Target, the transcription regulator BetR N-terminal domain-containing protein from Roseburia porci: MKGDEKSMPKLKIPEYEMQNRRTKAVIAEITELEAVDTKALAKILGLSASSVNRKKRHPEQFTLAEIRALVKRFKLTAEQQAKLIGVSEL

Starting design, a 91-residue minibinder: GFKVEHITLKTFRRMLKVLEKAGIKILPEENGSLIDVAKDSIYAMLASIKAPPDPARRKKAARVAKKLRRILEKDNADAIRAAEERLEKEQ

This is the structural model for those sequences.
Amino acid sequence: MKGDEKSMPKLKIPEYEMQNRRTKAVIAEITELEAVDTKALAKILGLSASSVNRKKRHPEQFTLAEIRALVKRFKLTAEQQAKLIGVSEL
Amino acid sequence: GFKVEHITLKTFRRMLKVLEKAGIKILPEENGSLIDVAKDSIYAMLASIKAPPDPARRKKAARVAKKLRRILEKDNADAIRAAEERLEKEQ
């Protein structure tokens, strides 16, 4: 049944991977909604385009300064910030 | 010089886990400075800027600070090693 596949994955996802997936999702949403391509994001973060692409794939490699730059540039909400850094109130 | 904002998100998350396990909550202000509150809390603990007035809280804060320092030292071992090598070349 395809409906059950979404709610109950067979393999438990490690916490660090779930955190990285949430971070990727926030970044993808921001860049899509704001029409920001890799070149523009690189300027915002003070990185090369190559570094931006690598860190998008491995977001745990972002520095805290780079994450703070995203928050300031796009005026991210507390909920978006929580997803970026992996802090859970729940 | 060490600056908290230069650590990776990976290191920052490890530190946040230590705070969570110690029952230290990081709460956003209404206008959404969650990351800054978390960063400042970690910095204050690492720098030992103020001792809590309560002895039990002081002891807990010392244990948390020790764990945070260990994470920082482990994740920055290469940078520390490079700095030590430069100092040794002074003779």

The site on the target centered on the hydrophobic residues Leu64, Ile67 and Ile85. Around them lay accessible backbone from Glu60 to Ala65, the side chains of Arg68 and Gln81, and a polar helical face bearing Glu15, Gln19, Asn20 and Thr23. All structures and outcomes here reflect a prediction model's reading of the interface, not laboratory measurements.

At the start, binder residues 5, 7, 9 and 10 made hydrogen bonds to that backbone. The binder's Leu9 and Phe12, in its first helix, and Ile35, in its second, converged on target Ile85, while its Arg13 reached the polar face. Each trial was built on, and compared with, the best design so far, called the reference.

In the first trial, predicted binding by the Thr8Ile+Asp36Gly variant trailed far behind that of the reference, and no reliable bound arrangement emerged. Binder Thr8, in a loop, had only grazed target residues 60 to 63, whereas Asp36, in the second helix, had formed a salt bridge with target Arg68. Glycine removes that charge and tends to loosen helices, but either mutation could have been responsible.

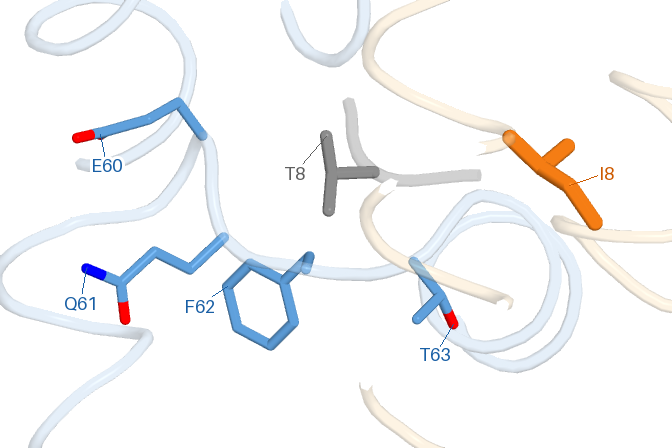
Thr8Ile, overlaid on the earlier pose near target Glu60 to Thr63, with the old side chain gray, the new one orange and target residues blue. Dashes in these pictures mark polar contacts in a single prediction; some don't hold up in repeat predictions, and the text doesn't count them.

With Glu5Asn, computed affinity improved over the reference. In the binder's opening loop, glutamate had rested against target Ala65 and made backbone hydrogen bonds to Leu64 and Ala65. Asparagine gave up the Leu64 bond but added packing and a hydrogen bond with target Arg68, so closer engagement of that arginine may explain the gain. This variant became the reference.

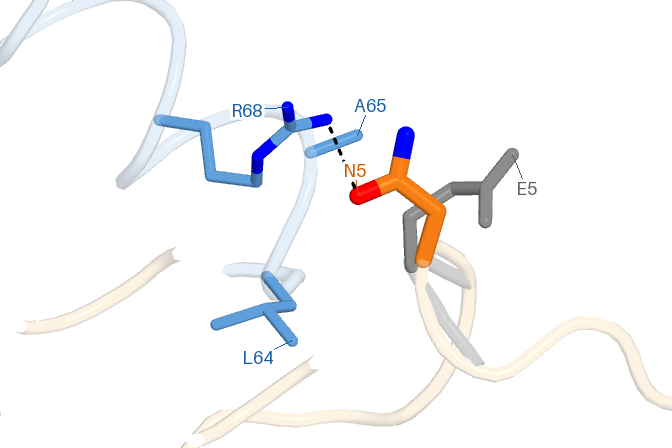
Glu5Asn beside target Leu64, Ala65 and Arg68.

When introduced into this binder, Leu9Ile had little effect on modelled binding. Leucine had packed against target Glu60 and Ile85. Isoleucine, which branches nearer the backbone, met Pro59, Glu60 and Ile67, keeping the backbone bond to Phe62 but not to Glu60. The exchange seemed roughly even and was not carried forward.

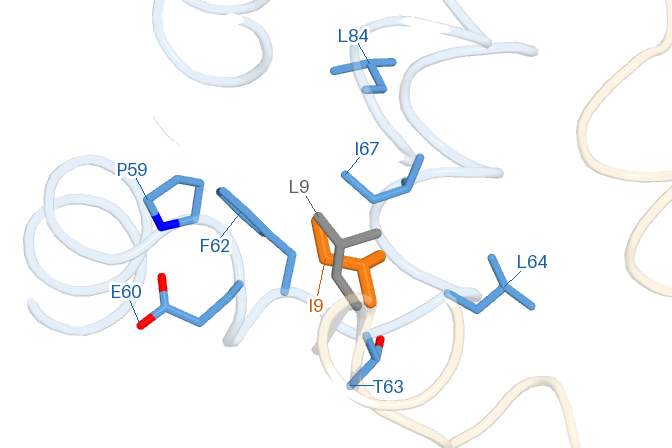
Leu9Ile among target Pro59, Glu60, Phe62 and Ile67.

For the Phe12Tyr variant, the predicted strength of binding shrank sharply. Both rings lay against target Leu64 and Ile85, so the likely cost was placing a hydroxyl in hydrophobic surroundings, where lost bonds to water are hard to replace. Target Arg68 also lost its hydrogen bond to binder Asn5 and its packing with Lys39, though it gained contact with Ile35.

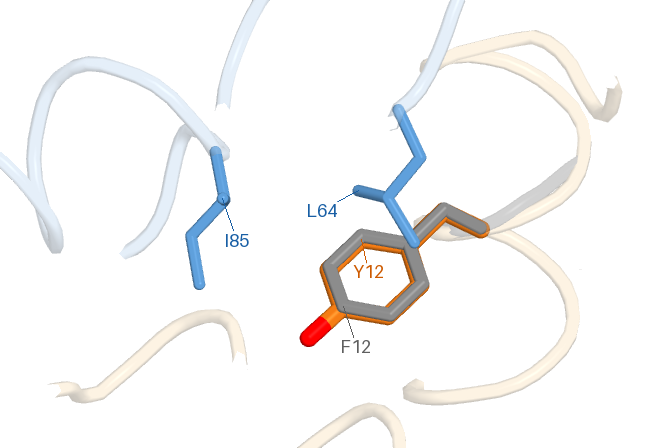
Phe12Tyr next to target Leu64 and Ile85.

According to the structural model, Pro28Met greatly decreased binding. Proline, in the loop between the binder's first two helices, had sat against target Ala78; methionine only brushed Ala78 and Leu90. Among other shifts, the backbone of binder Gly32 lost its bond to target Gln81. Proline's rigid ring may have held this loop in shape.

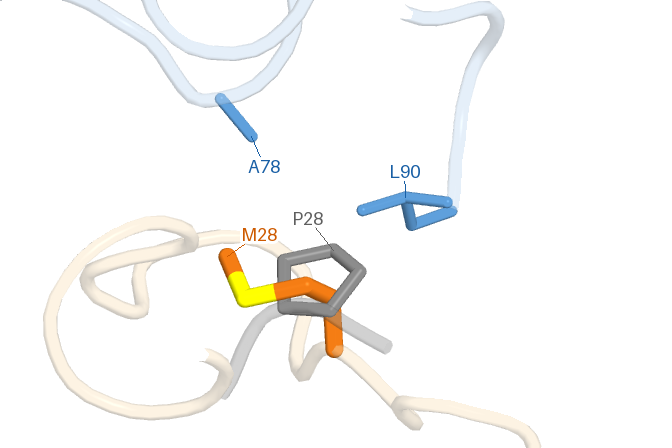
Pro28Met near target Ala78 and Leu90.

Expected binding by the Asn5Trp variant resembled that of the reference, so Asn5 stayed. Tryptophan lacked the hydrogen bond to target Arg68, but spread across Leu64, Ala65 and Arg68 and restored the Leu64 backbone bond. Broader packing apparently could replace the polar contact. Both residues leaned on Arg68, as the original glutamate had not.

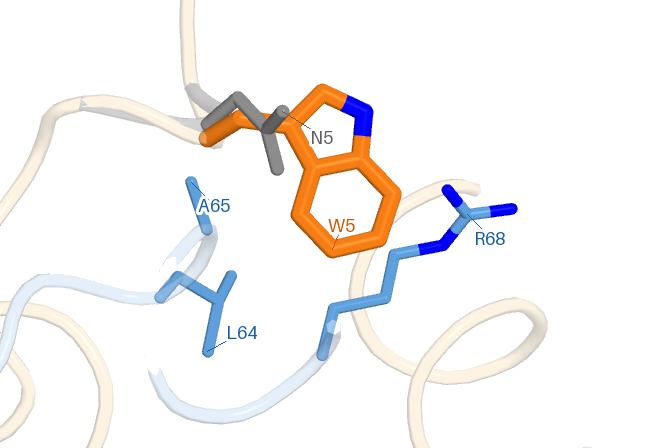
Asn5Trp beside target Leu64, Ala65 and Arg68.

With Phe12Tyr+Leu34Met, computed affinity diminished greatly. Binder Tyr12 again lay against target Leu64 and Ile85. In the binder's connecting loop, Leu34 had touched target Gln81, Ala82 and Leu90 and bonded to Gln81 through its backbone; methionine touched Ala82 and Ile85 and lost that bond. Since tyrosine alone had already caused a large drop, methionine's share was unclear.

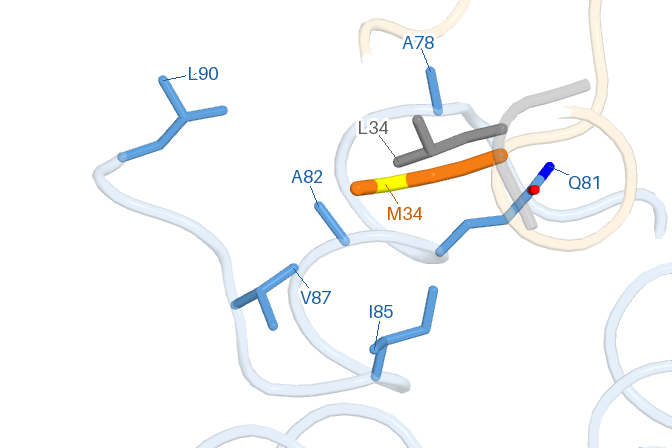
Leu34Met among target Gln81, Ala82, Ile85 and Leu90.

Introducing Thr8Ile+Leu16Phe severely impaired predicted binding, and the binder could not be placed with confidence. Its Leu16, in the first helix, had packed against target Ile85, where a ring might be too bulky. Thr8Ile, which removed a hydroxyl amid the binder's backbone-bonding residues, had now appeared in two variants without a dependable pose. That made it suspect, although neither trial isolated it.

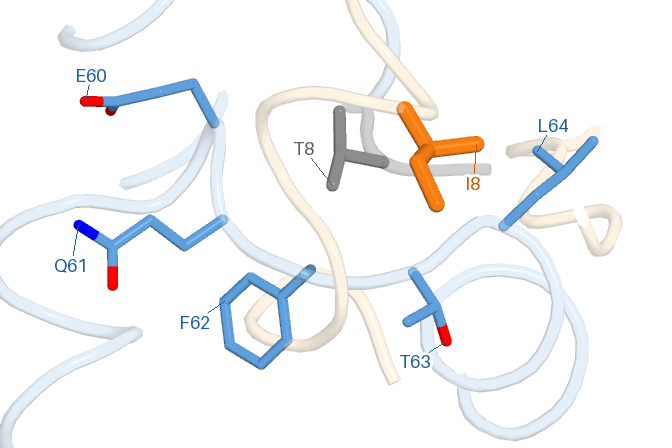
Thr8Ile, overlaid on the earlier pose near target Glu60 to Leu64.

For the Leu9Ile+Lys17Arg variant, the modelled strength of binding persisted, and the reference stood. Binder Ile9 again contacted target Pro59 and Ile67 in place of Ile85. Farther along the first helix, Lys17 had formed a salt bridge with target Glu15, which arginine hardly touched. That bridge therefore seemed to contribute little.

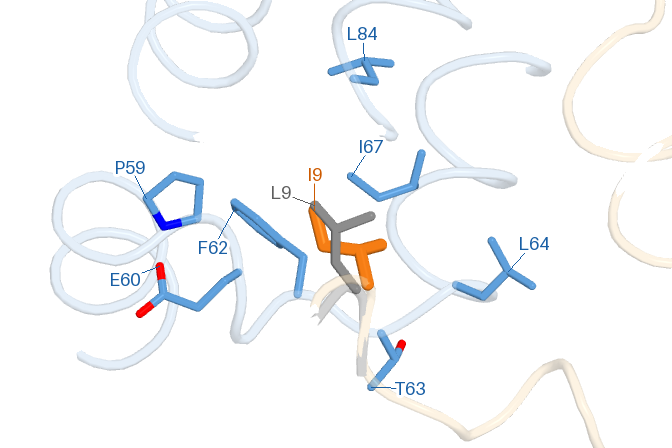
Leu9Ile with target Pro59, Glu60, Phe62 and Ile67.

According to the model, Ile7Val+Ile35Val increased binding, and both mutations entered the reference. Each trimmed one carbon from a branched side chain. Binder Val7 kept the loop's backbone bond to target Leu64. Val35 kept the contacts with target Gln81 and Ile85 and added Ile67, although binder Arg13 lost its hold on Ile85. The smaller residue may have seated the second helix more snugly, but neither mutation could be credited alone.

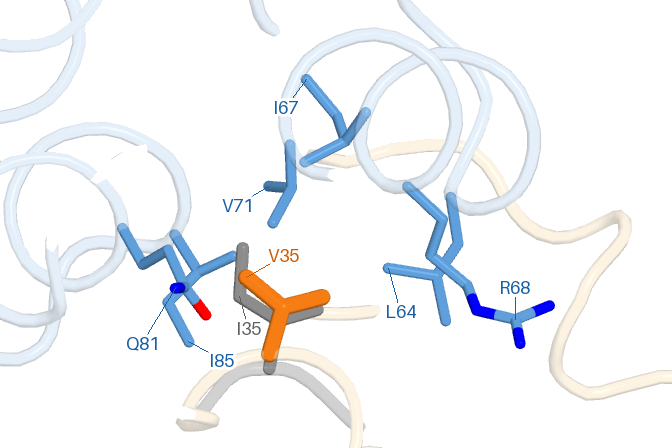
Ile35Val among target Ile67, Arg68, Gln81 and Ile85.

Predicted binding by the Lys10Arg+Lys21Asp variant resembled that of the new reference, and the pair was not kept. In the binder's first helix, Arg10 preserved lysine's packing and backbone bond with target Glu60 and added a salt bridge to it. Position 21 made no lasting contact as either residue, and binder Lys17 lost its bridge to target Glu15.

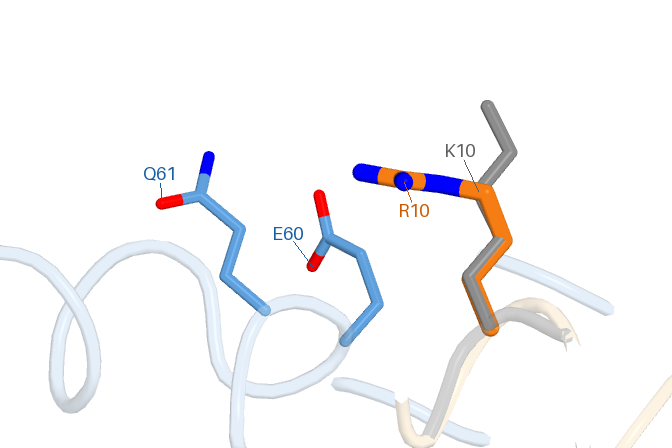
Lys10Arg beside target Glu60 and Gln61.

With Lys10Arg alone, computed affinity diminished. Arginine kept lysine's contacts with target Glu60 but this time formed no salt bridge. Binder Pro28, Gly32 and Val35 also lost their respective contacts with target Ala78, Gln81 and Ile67. Lys21Asp had apparently offset a cost of the arginine, though the contacts did not show how.

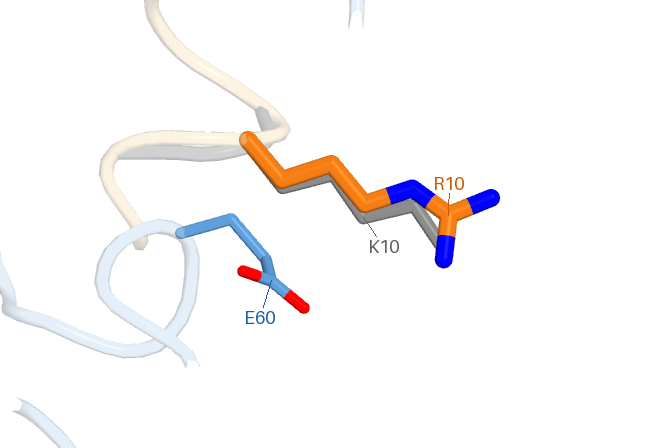
Lys10Arg beside target Glu60.

When introduced into the binder's second helix, Ser41Gln had no clear effect on expected binding and was not retained. Neither polar side chain engaged the target consistently, which probably explained the tolerance.

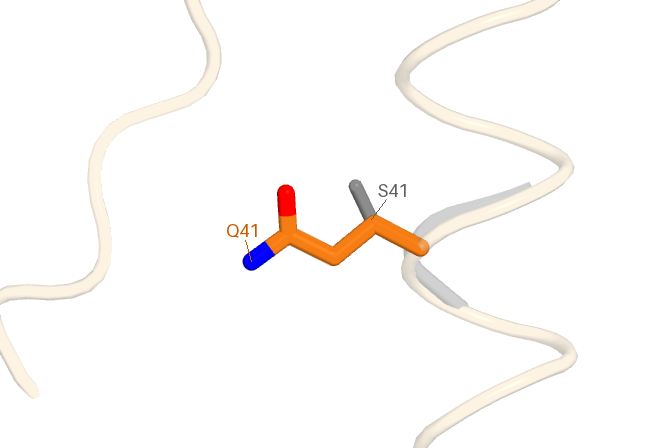
Ser41Gln, with no target residue close enough to be drawn.

For the Leu9Trp variant, the predicted strength of binding shrank. Leucine had packed against target Glu60, Ile67 and Ile85. Tryptophan added Phe62, Leu64 and Leu84, along with a hydrogen bond to the Leu84 backbone. However, binder Arg13 lost its own bond to that backbone, Phe12 left target Ile85, and Lys17 left target Glu15. The large ring seemed to gain its contacts by displacing its neighbors.

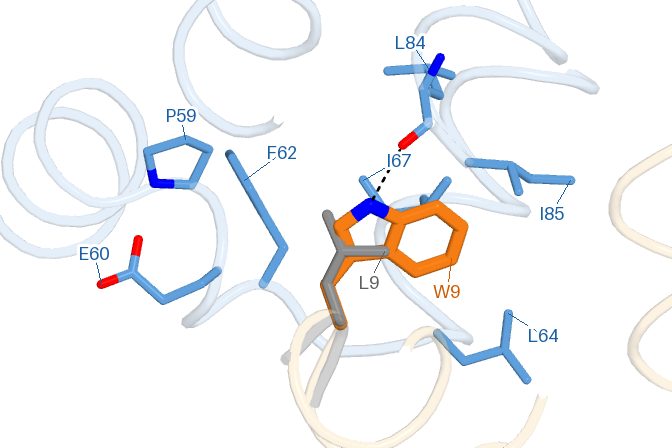
Leu9Trp among target Glu60, Phe62, Leu64, Ile67, Leu84 and Ile85.

In the structural model, Lys39Met decreased binding. Lys39, in the binder's second helix, had lain against target Leu64 and Arg68, putting two positive charges close together. Methionine removed that apparent repulsion and kept both contacts, yet binder Val35 lost touch with target Ile67. That shift may have mattered, since the local contacts did not explain the decline.

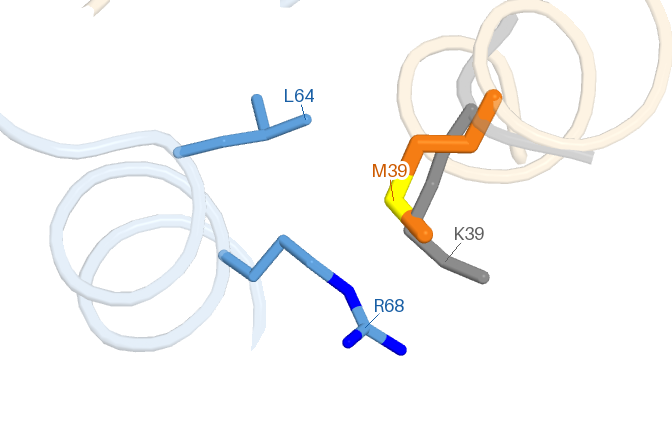
Lys39Met next to target Leu64 and Arg68.

Modelled binding by the Ala44Ile variant was close to that of the reference, so alanine stayed. This position in the binder's second helix had no regular target partner before or after, so the added hydrophobic bulk presumably found nothing there to cover.

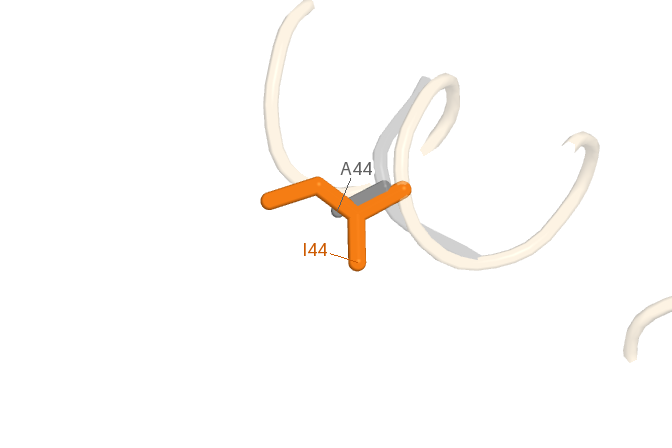
Ala44Ile, with no target residue near enough to show.

With Lys17Arg alone, computed affinity was retained, and the reference was unchanged. The salt bridge to target Glu15 gave way to faint contact with Glu15 and Gln19, again suggesting that this charge pair was dispensable.

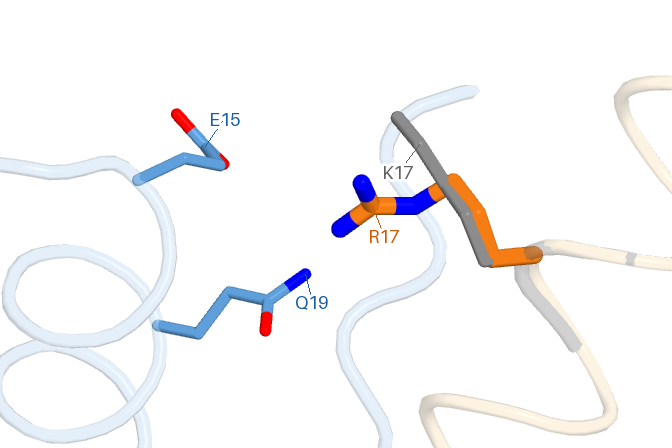
Lys17Arg near target Glu15 and Gln19.

Introducing Asn31Asp left predicted binding about the same, and it was not adopted. Neither residue at this binder loop position held on to the target. The bridge from binder Lys17 to target Glu15 disappeared once more without evident cost.

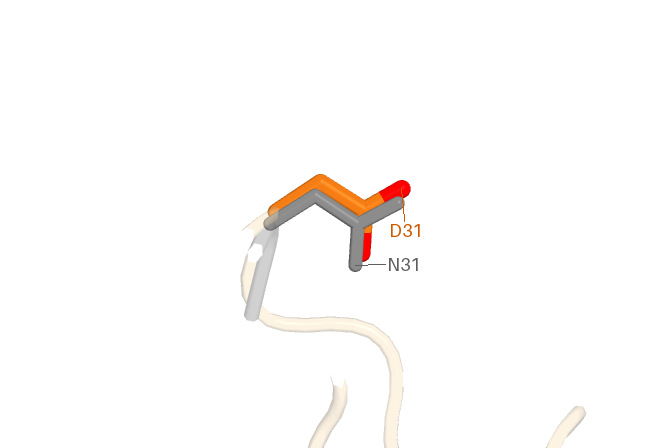
Asn31Asp, with no target residue within drawing range.

The best design overall carried Glu5Asn+Ile7Val+Ile35Val. Its interface was modelled with confidence, and it was predicted to bind better than the starting design.

Final design: GFKVNHVTLKTFRRMLKVLEKAGIKILPEENGSLVDVAKDSIYAMLASIKAPPDPARRKKAARVAKKLRRILEKDNADAIRAAEERLEKEQ

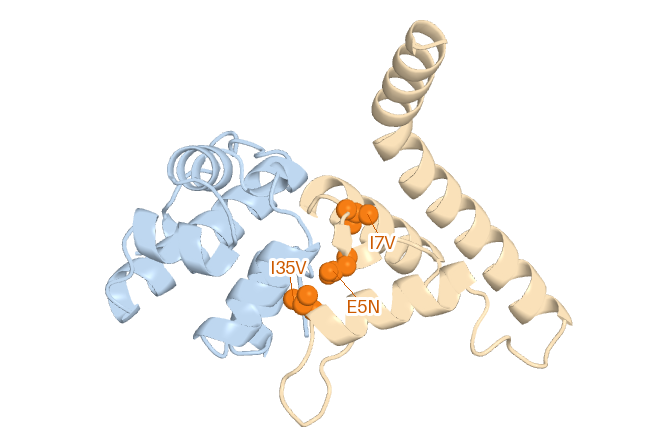
The final complex, with the target pale blue, the binder pale orange and the side chains changed by Glu5Asn+Ile7Val+Ile35Val as orange spheres.

For this target, the predictions favored a binder whose residues 5, 7, 9 and 10 paired with the target backbone from Glu60 to Ala65, and whose hydrophobic side chains fitted target Leu64, Ile67 and Ile85 without crowding. On the binder, that meant leucine or isoleucine at 9, phenylalanine at 12, leucine at 16 and valine at 35, the last tested only together with valine at 7. Around this core, target Arg68 was met by binder Asn5 or Trp5, Asp36 and Lys39. Binder Arg13 bonded to target Asn20 and Thr23, Pro28 rested on target Ala78, and the backbone of binder residues 32, 34 and 35 held target Gln81.

The predictions argued against tyrosine at binder position 12 and methionine at 28 most clearly, and also against tryptophan at 9, methionine at 39 and arginine alone at 10. Both pairs containing Thr8Ile were strongly disfavored. The mutations tried at 17, 31, 41 and 44, at the edge of the interface or away from it, made little difference.